# Nanobody design against a Champsocephalus pyrin domain-containing protein

Target sequence: MVDKLLLGTLEDLDKGDFGTFKGFLSQENLDGVKPIAVSKLEDASRGQTVTRMTRSYGGEMAVEVAVKILKEMSNMKAAEKLTKKYAGAVDVS

Starting nanobody (VHH), numbered sequentially along the chain: QVQLVESGGALVQPGGSLRLSCAASGFTYIIYLMRWYRQAPGKEREWVAGMISVVGKTSYEDSVKGRFTISRDDARNTVYLQMNSLKPEDTAVYYCNVRSLSEYWGQGTQVTVSS

A model of the two together, with the target as the first chain:
Amino acid sequence: MVDKLLLGTLEDLDKGDFGTFKGFLSQENLDGVKPIAVSKLEDASRGQTVTRMTRSYGGEMAVEVAVKILKEMSNMKAAEKLTKKYAGAVDVS
Amino acid sequence: QVQLVESGGALVQPGGSLRLSCAASGFTYIIYLMRWYRQAPGKEREWVAGMISVVGKTSYEDSVKGRFTISRDDARNTVYLQMNSLKPEDTAVYYCNVRSLSEYWGQGTQVTVSS
């Protein structure tokens, strides 16, 4: 479920924005985000990137990280869309 | 060194109010799920309230709905449980629980509701 949400989000990004998104995943200065090594991302497809995020963070944290990165990119439309879809799917208990 | 420290537990009369605090320190990574549990003497620990960070979605156990409110101060990295209209059956040790890369528990704070 989370994998589908993340994949849909990355598939909606054009090539340039997807590259920028991957760049943020490897940066050490994103508050609260564990970086993913550049070597694991540089040739990664959108699907491979989702897998590497969920392996690094777990499903729920991967969504939190994705929303944070989209906001850092000033892509508020994508951030809000992912947030709304996630809110409909997540169990708080 | 990650730590969760609850405070605010006290003895209070029925109908009273308390606010519990859970201060999180030493966390490097995002805390995405925050919960309160409670355990009454001789009973199993039970979930009371929860909150998902990015969406602000909250949920409550049925017996506390309308009386308890979970909230967060992002600037202070602190989770709260506002407890109103307290009843004797709310008497328990209250535990803070969070998820980041792992799950973490606080030490608990005692709430006693008695005449």

All structures and binding outcomes here were computed, and none was measured in an experiment.

## Side-chain packing across the CDR loops

V55L, in the nanobody's CDR2, was predicted to bind far worse than the starting design. Valine had rested against the target's helical residues T83 and A87, whereas the leucine variant could not be placed reliably. The longer side chain may have been too large for that spot.

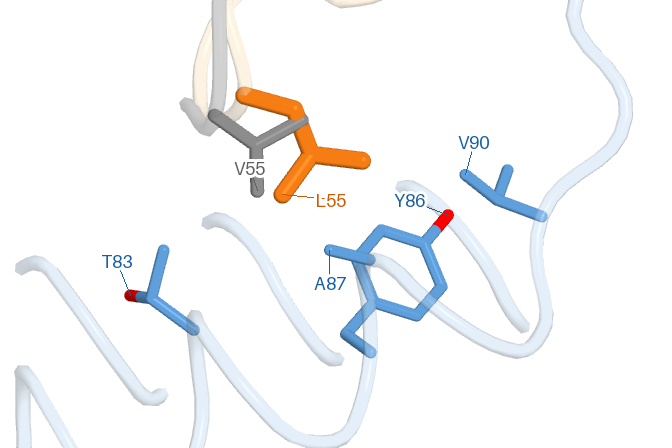
V55L near target T83, Y86, A87 and V90, with the old side chain in gray, the new one in orange and target residues in blue. Each close-up shows one of several predicted models, with close polar atoms joined by dashes; a bond that most other predictions lack is treated as absent in the text.

With S100W in CDR3, computed binding fell sharply. The serine had only grazed target M61, and tryptophan left the binding mode uncertain. Light contact evidently did not guarantee room for a bulky ring.

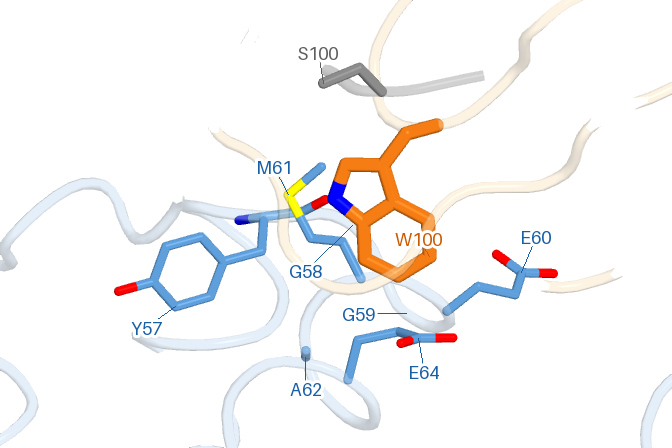
S100W laid onto the earlier design's pose, beside target Y57, E60, M61 and E64.

Y32I/M51V brought a large predicted loss. Binder Y32 in CDR1 had lain against target E60, M61 and E64, while binder M51 in CDR2 hardly reached target V92. No dependable complex emerged. Losing the tyrosine's broad surface was a plausible cause, but neither mutation was tested alone.

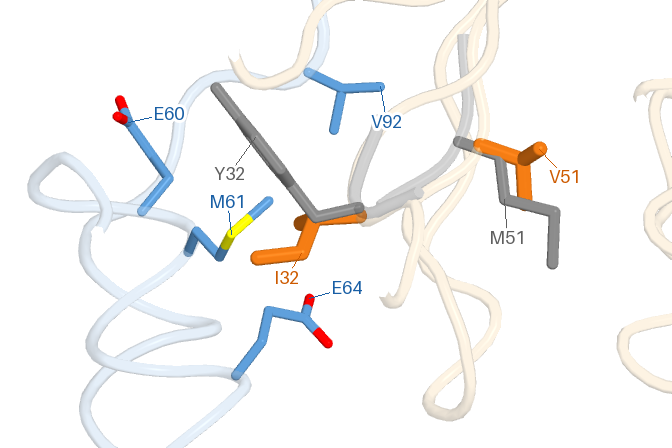
Y32I/M51V laid onto the earlier design's pose, with target E60, M61, E64 and V92.

L101F in CDR3 was predicted to bind better. Phenylalanine kept the leucine's contacts with target Y57 and M61 and also reached K34. The wider ring probably covered more of the patch formed by tyrosine, methionine and the lysine's hydrocarbon stem. This variant replaced the start as the working design.

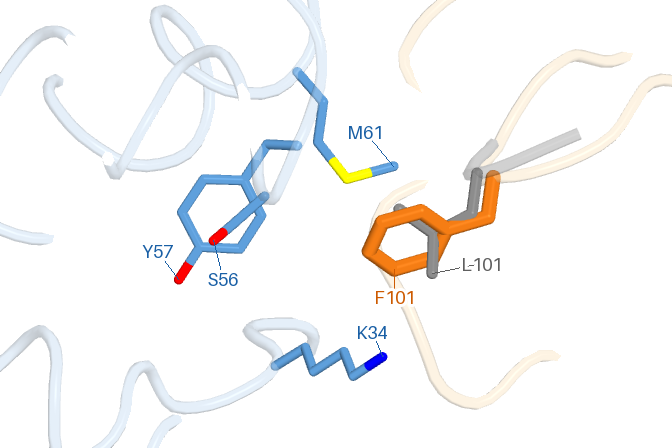
L101F among target K34, S56, Y57 and M61.

## CDR1 and CDR3 around target G32 and M61

I30F in CDR1 ranked far worse than the working design. Isoleucine had touched target G32 and E64, with a hydrogen bond between its backbone and that of G32. The variant had no trustworthy placement, suggesting that the ring was hard to accommodate in this sequence context.

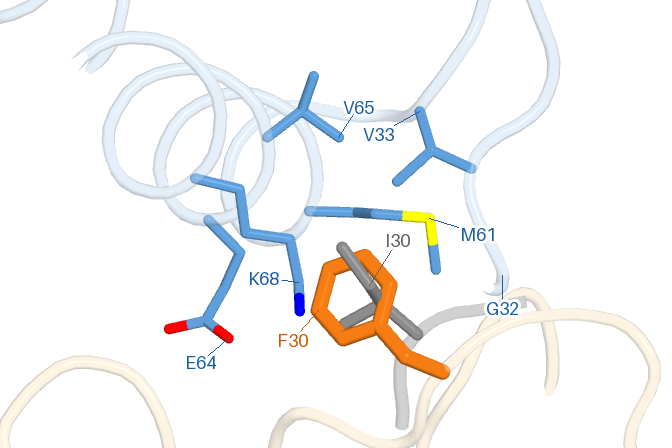
I30F with target G32, V33, M61, E64, V65 and K68.

For S100E, predicted binding was much weaker. Glutamate, like serine, only brushed target M61, so the contacts did not explain the loss. Repulsion from the target's acidic E60 and E64 was possible, though the tryptophan result suggested a broader intolerance of larger side chains.

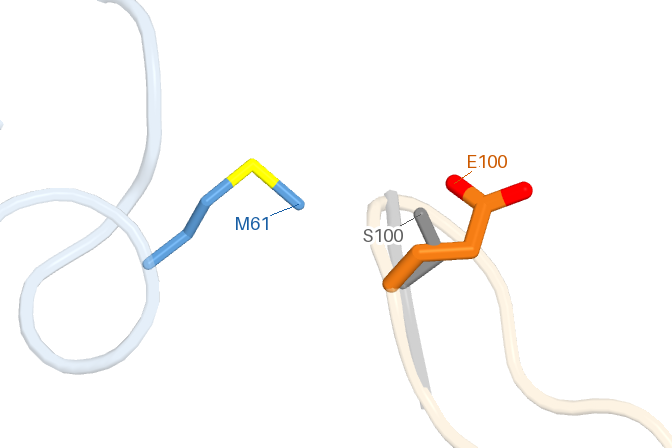
S100E beside target M61.

Combining the two as I30F/S100E also sent computed binding far down. Binder F30 kept the backbone bond to target G32 and met V33, M61, E64, V65 and K68, while binder E100 stayed at the fringe of target M61. Elsewhere, binder Y29 lost contact with target V33, and binder F101 with target K34. Wider contact at one position did not ensure a better interface overall.

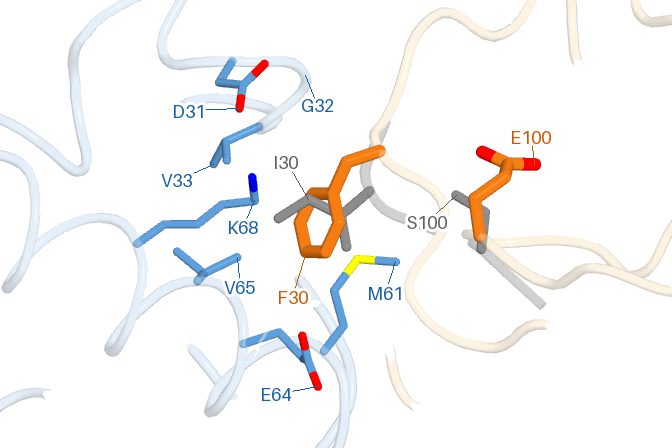
I30F/S100E with target D31, G32, V33, M61, E64, V65 and K68.

The CDR1 pair Y29D/Y32S was predicted to bind far worse. Binder Y29 had covered the target loop at G32, V33 and K34, and binder Y32 the helix at E60, M61 and E64. With small polar residues replacing both rings, no convincing arrangement was found. Lost aromatic packing was a likely reason, though each mutation's share was unknown.

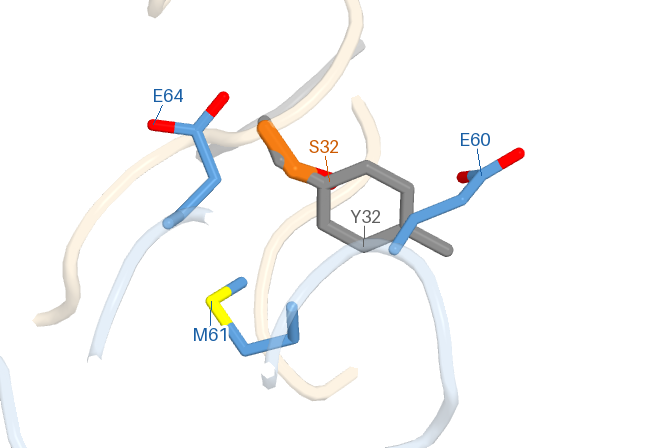
Y32S beside target E60, M61 and E64.

## CDR2 and its neighbors between target E64 and V92

I30F/I52L produced a large predicted gain and became the working design. Binder F30 retained the backbone bond to target G32 and extended its packing beyond G32 and E64 to V33, M61, V65 and K68. In CDR2, I52 had touched target V90 and V92, whereas L52 lay against E64, Y86 and V92. New hydrogen bonds joined binder Y32 to target E60 and the binder's S53 backbone to target E64. Binder V54 traded target Y86 for K68, and binder L33 eased off target V92.

Since I30F alone had ranked far worse, I52L made the difference in this background, perhaps by letting CDR2 settle in a way that suited the ring. Leucine was never tested without F30.

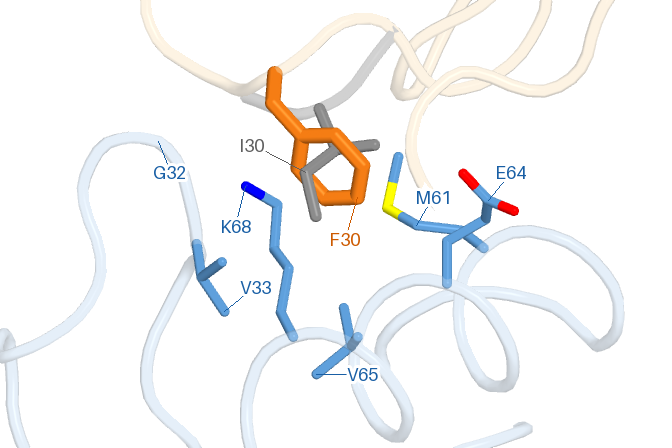
I30F against target G32, V33, M61, E64, V65 and K68.

Under the double reversion L52I/F101L, predicted binding was much weaker. Binder residue 52 exchanged target E64 for V90, and residue 101 no longer reached target K34. The backbones of binder S53 and V55 lost their hydrogen bonds to target E64, and binder V54 left target K68, although binder L33 regained target V92. This fit the idea that F30 needed L52, but the loss of F101 could also have contributed.

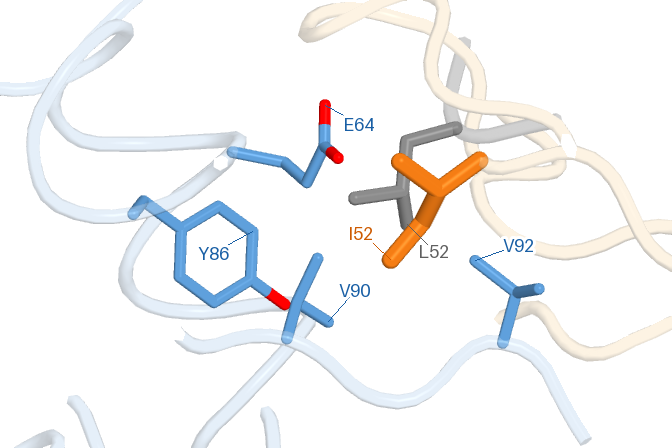
L52I with target E64, Y86, V90 and V92.

Y32G/F101W ranked far worse. Glycine removed the side chain that had hydrogen-bonded to target E60 and leaned on M61 and E64, while tryptophan enlarged the ring facing target K34, Y57 and M61. The modelled complex was too uncertain to distinguish lost packing from crowding.

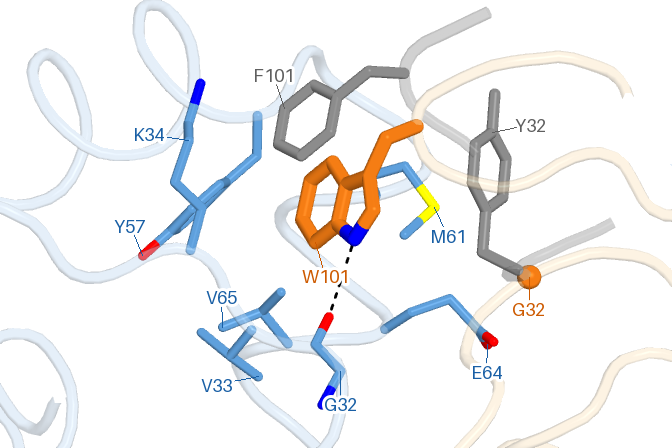
Y32G/F101W with target G32, V33, K34, Y57, M61, E64 and V65.

Computed binding dropped steeply with L33V/S100K. Binder L33 had made only marginal contact with target V92, as had binder S100 with target M61, and the variant lacked a reliable placement. The contacts offered no explanation, although every replacement of S100, whether aromatic, acidic or basic, had now accompanied a large predicted loss.

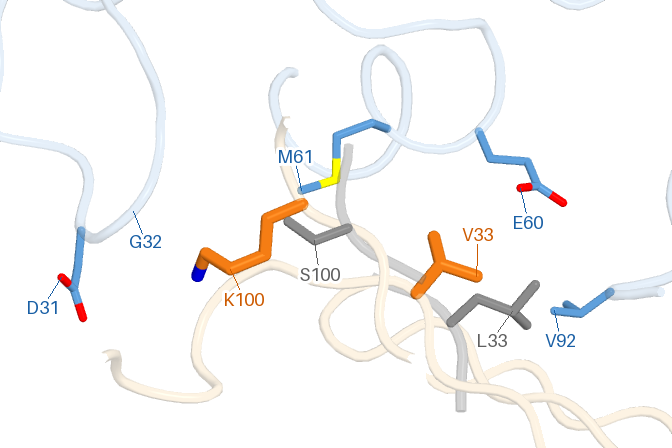
L33V/S100K with target D31, G32, E60, M61 and V92.

L52A was predicted to bind far worse. Leucine had spanned target E64, Y86 and V92, but alanine scarcely reached E64 and V92. The hydrogen bonds from binder Y32 to target E60 and from binder S53 to target E64 disappeared. Binder K57 shifted its packing from target V92 to V90, and binder L33 moved against V92. The leucine's bulk therefore seemed to support the surrounding polar contacts as well as fill space.

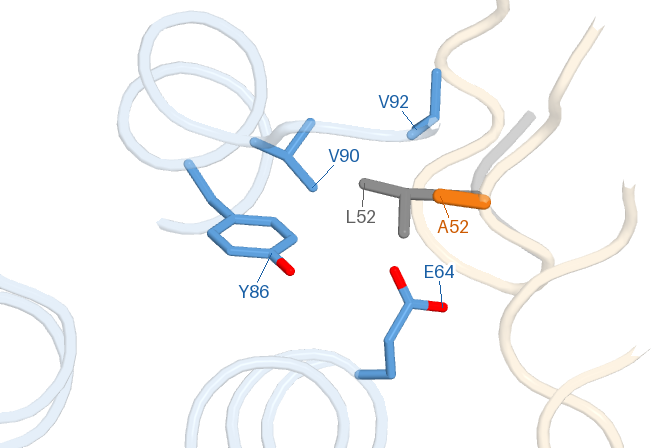
L52A facing target E64, Y86, V90 and V92.

## CDR2 along the target's C-terminal loop and E64 helix

S59G gave a predicted gain and was carried into the working design. Both serine and glycine only skimmed target V92, but the binder's framework residue W47 now packed against that valine. Removing the serine side chain may have let the two hydrophobic groups approach each other.

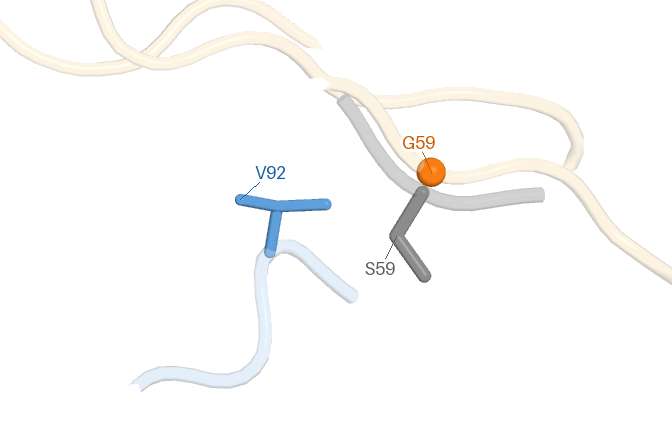
S59G next to target V92.

With T58P/G59R, computed binding went far down. Binder T58 and G59 had both been at the edge of contact with target V92, and the variant's position on the target could not be established. Proline may have distorted the backbone, or arginine may have obstructed the approach to binder W47.

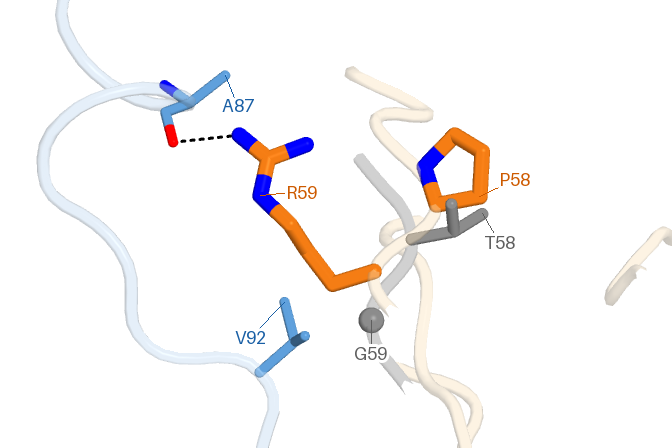
T58P/G59R near target A87 and V92.

S53Y ranked worse and was not kept. Either residue hydrogen-bonded to target E64 through its backbone, and the ring added no packing. The unchanged contacts left the predicted loss unexplained.

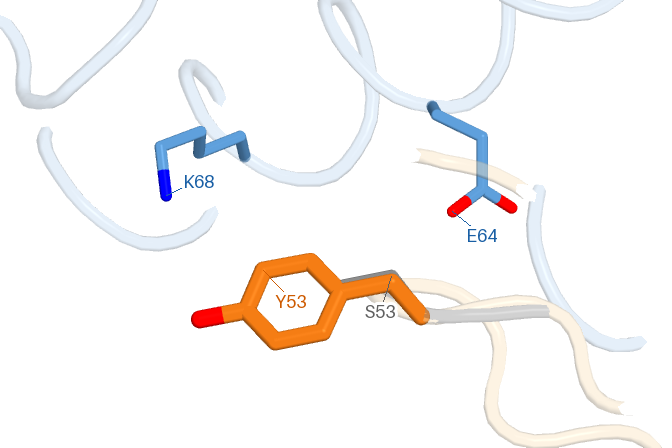
S53Y beside target E64 and K68.

## The whole interface

The best design carried I30F/I52L/S59G/L101F. It was predicted to bind far better than the starting nanobody, and its interface was modelled with confidence.

Final sequence: QVQLVESGGALVQPGGSLRLSCAASGFTYFIYLMRWYRQAPGKEREWVAGMLSVVGKTGYEDSVKGRFTISRDDARNTVYLQMNSLKPEDTAVYYCNVRSFSEYWGQGTQVTVSS

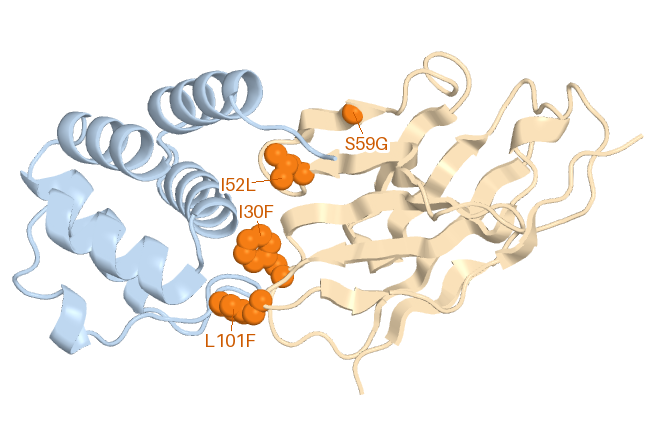
The whole final complex, with the target in pale blue, the binder in pale orange and side chains that differ from the start as orange spheres.

The predictions favored aromatic side chains over the target's G32–K34 loop and the neighboring helical surface. Binder Y29 covered the loop, F30 bridged it to the helix bearing target E64, and Y32 combined packing with a hydrogen bond to target E60. At binder position 101, phenylalanine suited the target's K34, Y57 and M61 better than leucine did.

In CDR2, they favored leucine at 52 between target E64, Y86 and V92, valine over leucine at 55, and glycine at 59, which accompanied closer packing of binder W47 against target V92. Polar contacts relied heavily on backbone atoms. Target E64 bonded to the backbone of binder S53, V54 and V55, binder K57 to the backbone of target A87 and V90, and binder R35 to that of target S93.

The binder changes to avoid, on these predictions, were introducing F30 without L52, shrinking L52, and enlarging S53, V55 or S100. Replacing Y29 or Y32, or placing proline at 58 and arginine at 59, also looked unfavorable, though that evidence came only from paired mutations.